Changes to a minibinder against tRNA (guanosine(18)-2'-O)-methyltransferase

The target is tRNA (guanosine(18)-2'-O)-methyltransferase from a Crocinitomicaceae bacterium.

Target sequence: MPSIDKLTESLYTFLTEERKQRFEKVLNKRTRHIALILEDVYQSRNTSAIMRSADGIGIQDFHIIETIHKWNKNKSVSKGASSWLTLNKYDSIDSCIEKVKSLGYRIVATSPHEGGYTPDTLPIDKPVAIVMGTELNGITPPLMSKVDDYLEIPMLGFSESFNISVASSIITSRLRNRLNEMKIDDGLSDKEKAELRLVWAYNSLNDPEAIMRHLGLELPEEIRSKIL

Starting minibinder: MKSIREILKEAEKILEEGGPEGYKEFKELFEEFVEQIDDADEEDVEIMWRLLFKFRRRYPEYEKEYQEMLKEFIKALKKYYERNQ

Predicted starting complex, target first:
Amino acid sequence: MPSIDKLTESLYTFLTEERKQRFEKVLNKRTRHIALILEDVYQSRNTSAIMRSADGIGIQDFHIIETIHKWNKNKSVSKGASSWLTLNKYDSIDSCIEKVKSLGYRIVATSPHEGGYTPDTLPIDKPVAIVMGTELNGITPPLMSKVDDYLEIPMLGFSESFNISVASSIITSRLRNRLNEMKIDDGLSDKEKAELRLVWAYNSLNDPEAIMRHLGLELPEEIRSKIL
Amino acid sequence: MKSIREILKEAEKILEEGGPEGYKEFKELFEEFVEQIDDADEEDVEIMWRLLFKFRRRYPEYEKEYQEMLKEFIKALKKYYERNQ
Repeated sequence: MPSIDKLTESLYTFLTEERKQRFEKVLNKRTRHIALILEDVYQSRNTSAIMRSADGIGIQDFHIIETIHKWNKNKSVSKGASSWLTLNKYDSIDSCIEKVKSLGYRIVATSPHEGGYTPDTLPIDKPVAIVMGTELNGITPPLMSKVDDYLEIPMLGFSESFNISVASSIITSRLRNRLNEMKIDDGLSDKEKAELRLVWAYNSLNDPEAIMRHLGLELPEEIRSKIL
Repeated sequence: MKSIREILKEAEKILEEGGPEGYKEFKELFEEFVEQIDDADEEDVEIMWRLLFKFRRRYPEYEKEYQEMLKEFIKALKKYYERNQ
């Protein structure tokens, strides 16, 4: 079985130097300290905007609870930013919350709650996973019952709330800026970067399975789960 | 004592009418719902959850009352889901 680095080198022959240099630039700005939790995402305009903004801010991890809707990566219209992100999928609220807490995350609901935090005041000395409600249903009562803390954007005008994709961008942008100021070692490990180089190279190819067959190569099982 | 379904029906009607005493009547029904929450199924819980959001839109001048109800409801939900699984 070739190493991850060797597989990456093989796929890199199909990429420009500019693309490879961009991978390095982006990898060096990625963080896992801030993650997003989405419940029963409809592959909608708002969901796509949330993912695009997260990618632009350097957030790598999404946790997607699929009790009603399943994420379908084969829909070509959803191929944009999601190709560069890690989408962790769960059959239930409980399995998602258990896993995310086991990774050391504080789980924070985006909900109006007097005495809750703002993007400026939320403690981020530990990793945080931000739950975004959907436009149709918000955050469900079972999921709300399992969060650790609450986060609200202060509203200083007549409007009582932002659109959910706008709220996501405001929250994650402010948290990312605070994280950068704190000098916390929030970057990806060398192992994580190596894995992402392979995934991103694979996802850059027009027909990656045909290319892998042509080269006589197979992806390790642990990497295949990250592509699907 | 009103059933869970009667409470929800009356609460929704109050919010649709939006009279000046409605915020007070809704809060009374909300407290009655929370008192009986162990008898509610998950559909009923979701209905009251949505009614709280509607209350905030209908009675924006009563934000304090909304926040008190929301805090109480979340506390009740933590116990509800702990007891029912």

Every structure and outcome here comes from computational prediction, not from an assay.

1. E63Y scores above the starting design. Glu63, on the binder's fourth helix, has no lasting contact, whereas Tyr63 hydrogen-bonds to target Glu152. Replacing an acid with a hydrogen-bond donor plausibly suits this acidic partner. Binder Arg56 also gains a bond to the backbone of target Glu160, though binder Gln67 loses some contacts. This becomes the best design so far.

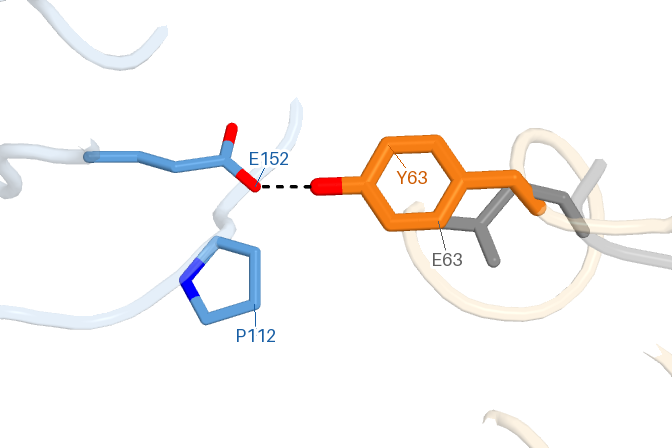
E63Y near target Pro112 and Glu152, with the old side chain gray, the new one orange and target residues blue. Each close-up shows one of several predicted models, with close polar atoms joined by dashes; the text counts only contacts that most of the models share.

2. L70E/K78S scores far below the best design so far. On the fourth helix, Leu70 rests against target Pro112, while Lys78 touches target Ser145 and hydrogen-bonds to the backbone of Val147. The variant has no reliable placement. Either a charge against proline or the lost reach of lysine could be responsible.

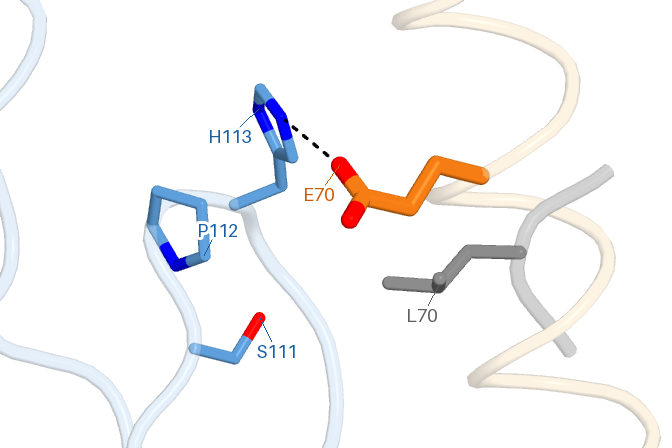
L70E with target Ser111, Pro112 and His113.

3. With Y66W/K78N, the design falls far below the best so far and cannot be docked with confidence. Tryptophan enlarges the fourth-helix ring that lies on target Pro112. Asparagine can donate a hydrogen bond but may be too short to reach the target's Val147 backbone. The two effects cannot be separated here.

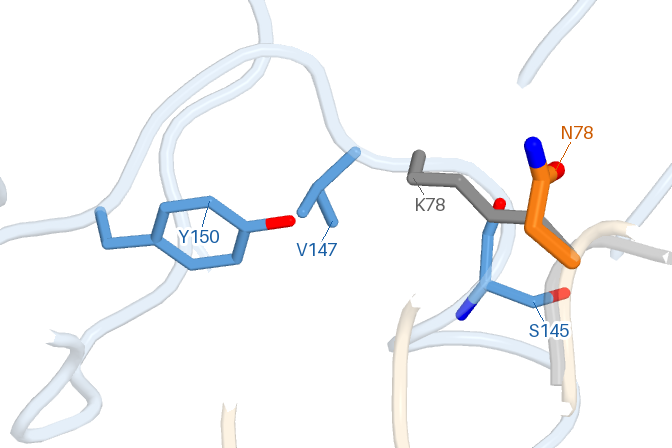
K78N laid onto the earlier design's pose, with target Ser145, Val147 and Tyr150.

4. W49Y/F53Y/K71S scores about level with the best design so far and is not kept. On the third helix, Tyr49 preserves tryptophan's hydrogen bond to the target's Ile139 backbone and its contact with Pro141, trading Met144 for packing on Ile139. Neither ring at binder position 53 engages steadily. On the fourth helix, Ser71 gives up lysine's contact with target Glu114 but hydrogen-bonds to His113. These exchanges may roughly cancel.

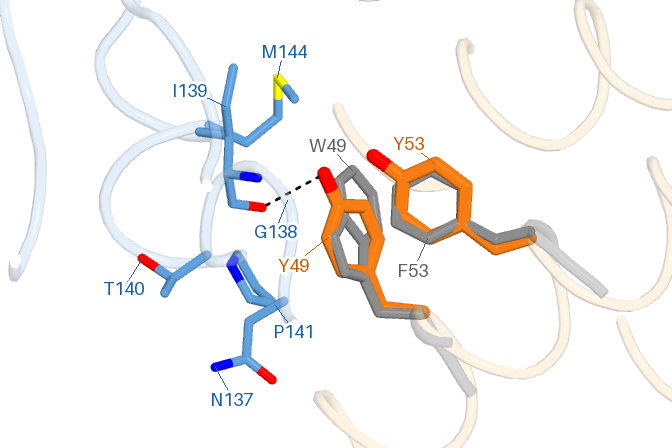
W49Y/F53Y with target residues Asn137 to Pro141 and Met144.

5. K78L scores far below the best design so far. This change alone leaves the pose uncertain. Leucine offers a hydrocarbon surface but no amine, so its side chain cannot replace the hydrogen bond to target Val147. Lysine's long reach and charged tip appear to anchor this end of the helix.

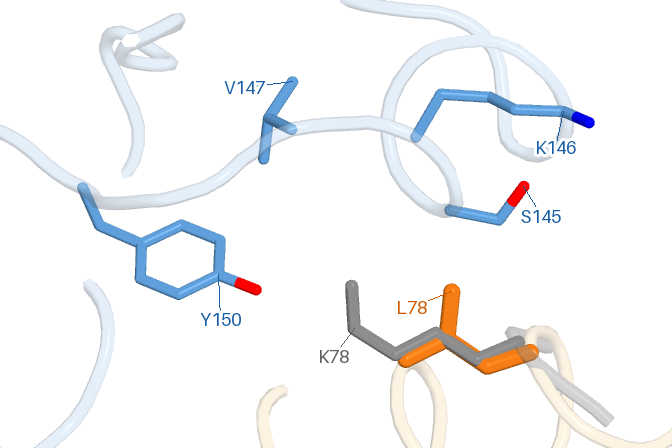
K78L laid onto the earlier design's pose, with target Ser145, Lys146, Val147 and Tyr150.

6. Y63H/L70F/K71E comes in below the best design so far. His63 loses the bond to target Glu152 and only grazes Glu114. Phe70 shifts from target Pro112 to His113, Met144 and Tyr150. Glu71 hardly reaches target His113 and leaves Glu114, perhaps through charge repulsion. Binder Arg56 also loses its backbone bond, so the polar losses may outweigh the new packing.

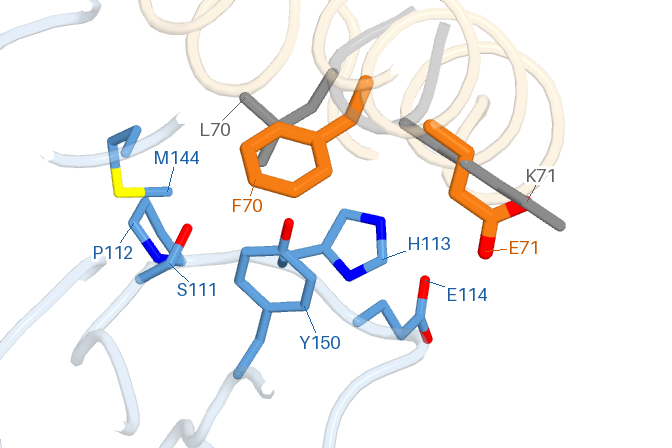
L70F/K71E with target Pro112, His113, Glu114, Met144 and Tyr150.

7. For F53H/K78G, the design scores far below the best so far. No dependable complex emerges. Binder Phe53 has no regular contact to lose, while glycine removes the side chain that reaches target Ser145 and Val147 and may loosen the helix. Given trial 5, position 78 is the likelier cause.

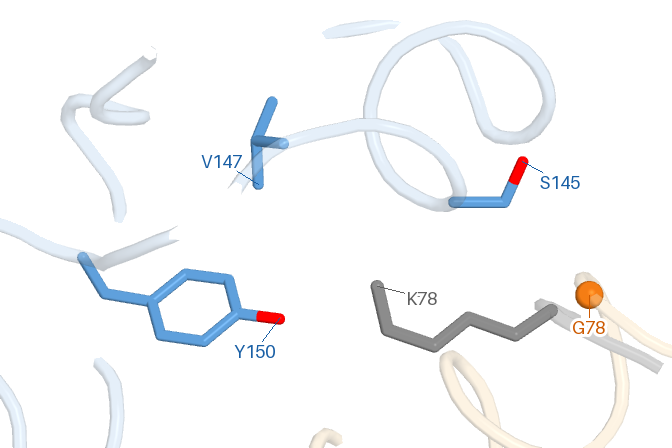
K78G with target Ser145, Val147 and Tyr150.

8. R56K/Q67E/Y81I lands far below the best design so far, with its placement unresolved. Arg56, on the third helix, touches target Pro112 and bonds to the Glu160 backbone, which the shorter lysine may not manage. On the fourth helix, Glu67 puts an acid where glutamine meets target Glu114, and Ile81 removes the ring covering target Pro141 and Pro142. Any of these could contribute.

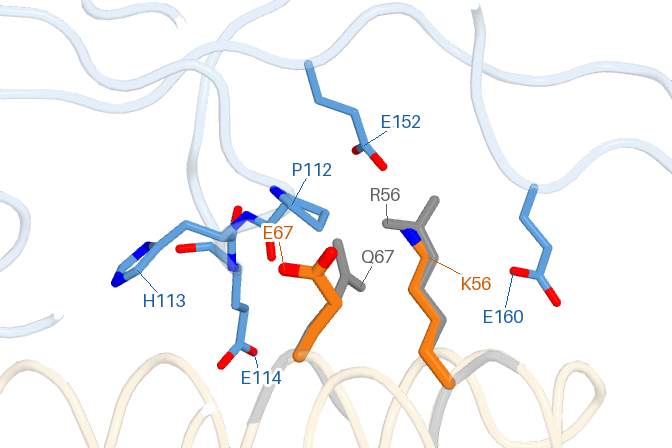
Q67E/R56K laid onto the earlier design's pose, with target Pro112, His113, Glu114, Glu152 and Glu160.

9. L70M/E82A scores neither above nor below the best design so far and is set aside. The flexible Met70 keeps leucine's contact with target Pro112 and adds His113, while binder position 82 stays out of steady contact. Binder Phe53, Tyr66 and Ile74 gain contacts with Pro112, but the bond from Tyr63 to target Glu152 disappears, possibly offsetting them.

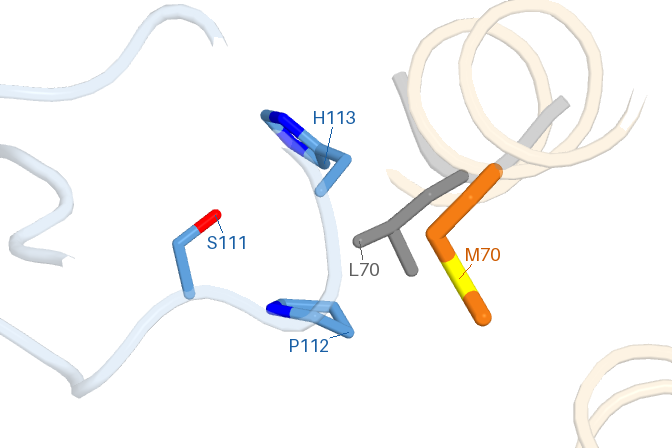
L70M with target Ser111, Pro112 and His113.

10. L70F/K78H scores far below the best design so far. The binder finds no convincing pose. Phe70 is compatible with docking in trial 6, which points toward His78. Histidine is polar, but it is shorter than lysine and mostly uncharged, and probably cannot maintain the link to target Val147.

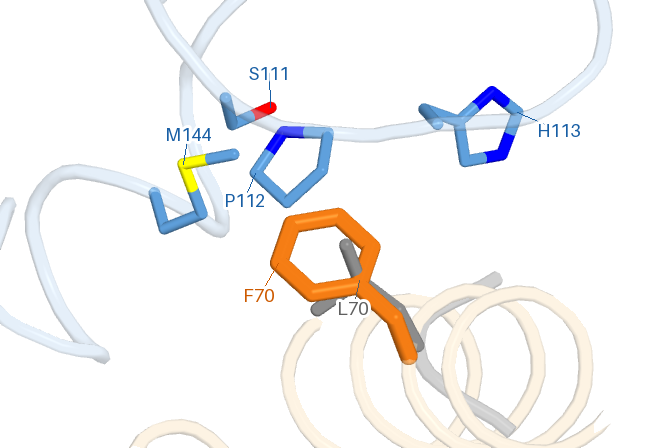
L70F with target Ser111, Pro112, His113 and Met144.

11. Y66F leaves the design roughly even with the best so far and is not adopted. The ring still lies on target Pro112, so the hydroxyl seems dispensable. Binder Trp49, Arg50 and Arg57 gain contacts with the target loop at Leu136 and Asn137, while Arg56 and Tyr63 lose their hydrogen bonds. The interface rearranges without a net benefit.

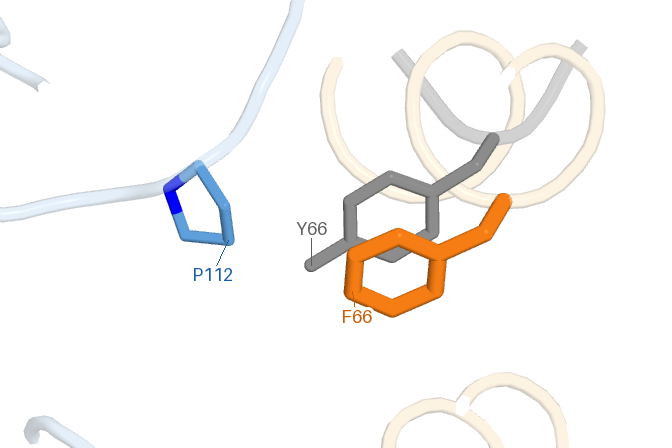
Y66F with target Pro112.

12. R56M/Y66F/L70A scores below the best design so far. Met56 retains neither arginine's packing on target Pro112 nor its bond to the Glu160 backbone. Phe66 and Ala70 both still touch Pro112, although alanine offers less surface. Binder Lys78 gains a bond to target Tyr150, and Tyr63 loses its bond to Glu152. Since Y66F alone is neutral, the other two changes are the likelier causes.

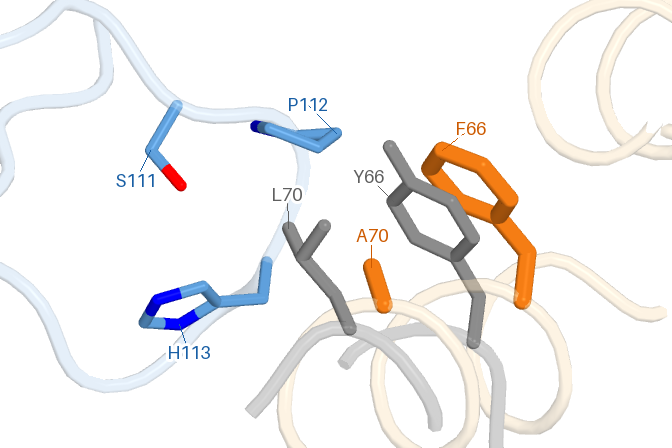
L70A/Y66F with target Ser111, Pro112 and His113.

13. I74L drops the design below the best so far. Ile74, on the fourth helix, fits against target His113, Met144 and Tyr150, while leucine holds only the last two. Binder Leu70 picks up His113, but Tyr66 leaves target Pro112 and Arg56 loses its backbone bond. The two side chains are the same size, so isoleucine's branching probably fits this patch better.

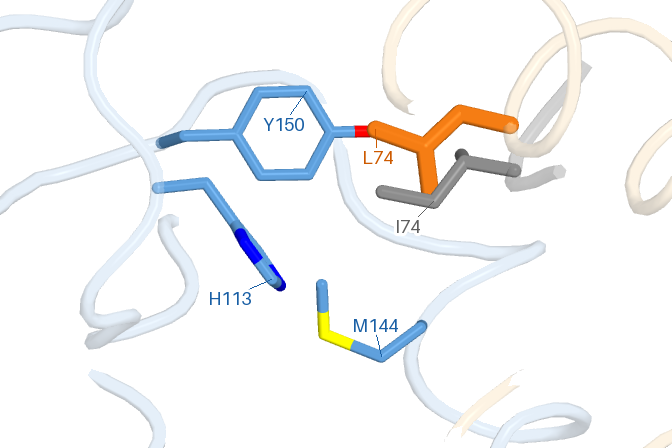
I74L with target His113, Met144 and Tyr150.

14. With Q67Y/K71T/Y81W, the design scores far below the best so far. The changes put a bulky ring beside target Glu114, shorten the side chain that reaches His113 and Glu114, and enlarge the ring over Pro141 and Pro142. Crowding is possible, but there is no trustworthy pose from which to identify the cause.

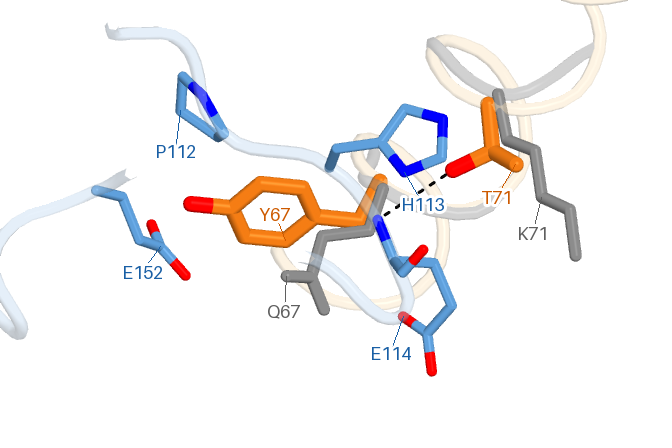
Q67Y/K71T with target Pro112, His113, Glu114 and Glu152.

15. Y66F/Q67R/L77V scores far above the best design so far and replaces it. Where Gln67 touches target Glu114, Arg67 lies along Pro112 and forms a salt bridge with Glu152. Phe66 comes away from Pro112, and the smaller Val77, on the fourth helix, keeps leucine's contact with target Pro141. Binder Trp49 and Arg50 gain contacts around target Asn137 and Ile139, while Arg56 and Tyr63 lose their hydrogen bonds. The new charge pair is an appealing explanation, but Q67R is not tested alone.

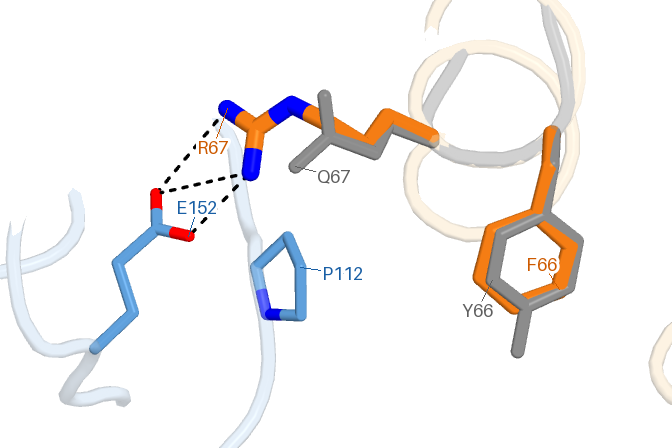
Q67R/Y66F with target Pro112 and Glu152, the old binder laid onto the new pose.

16. E46I/K75R scores above the best design so far, and both changes are kept. On the third helix, Ile46 meets target Pro141 as glutamate does, but with a nonpolar side chain that should suit proline better. On the fourth helix, Lys75 only brushes target His113, whereas Arg75 forms a salt bridge with Glu114 as binder Lys71 loses its own. Either change may supply the gain.

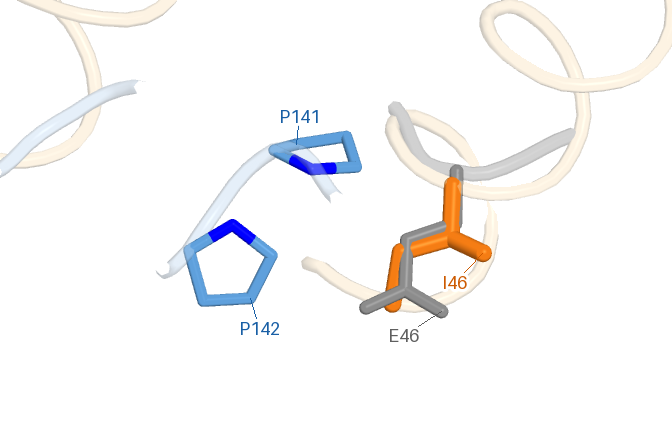
E46I with target Pro141 and Pro142.

The best design overall carries E46I/E63Y/Y66F/Q67R/K75R/L77V. It scores far above the start and has a confidently predicted interface.

Final sequence: MKSIREILKEAEKILEEGGPEGYKEFKELFEEFVEQIDDADEEDVIIMWRLLFKFRRRYPEYYKEFREMLKEFIRAVKKYYERNQ

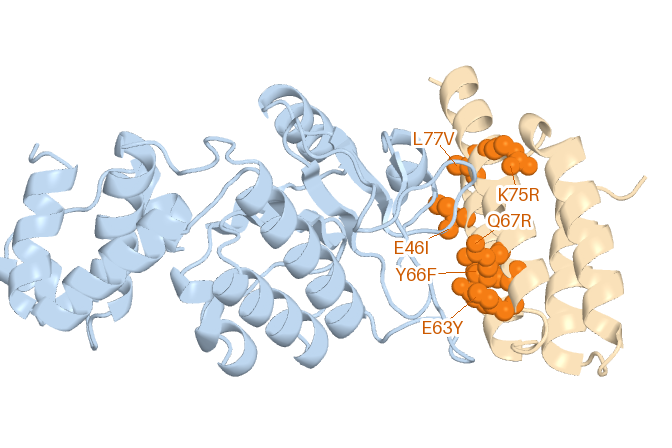
The final complex, with the target pale blue, the binder pale orange and side chains that differ from the start as orange spheres.

The predictions favor a binder that covers the target's Pro141 region with nonpolar and aromatic side chains, here Val45, Ile46, Trp49, Val77 and Tyr81. Trp49 also hydrogen-bonds to the target backbone at Asn137 and Ile139, and binder Arg50, Phe53 and Arg57 extend contact along that loop. Binder position 74 prefers isoleucine to leucine against target His113, Met144 and Tyr150, and leucine or methionine serves at position 70 against Pro112. Long, positive side chains appear to suit the acidic residues, with binder Arg67 meeting target Glu152 and Arg75 meeting Glu114. At binder position 63, tyrosine is favored over glutamate.

The clearest predicted requirement is binder Lys78, which bonds to the target backbone at Ser145 and Val147, since every variant replacing it loses a reliable pose. Acids at binder positions 67, 70 and 71, and replacements of Arg56 or Tyr81, also look best avoided, though that evidence comes only from combined changes.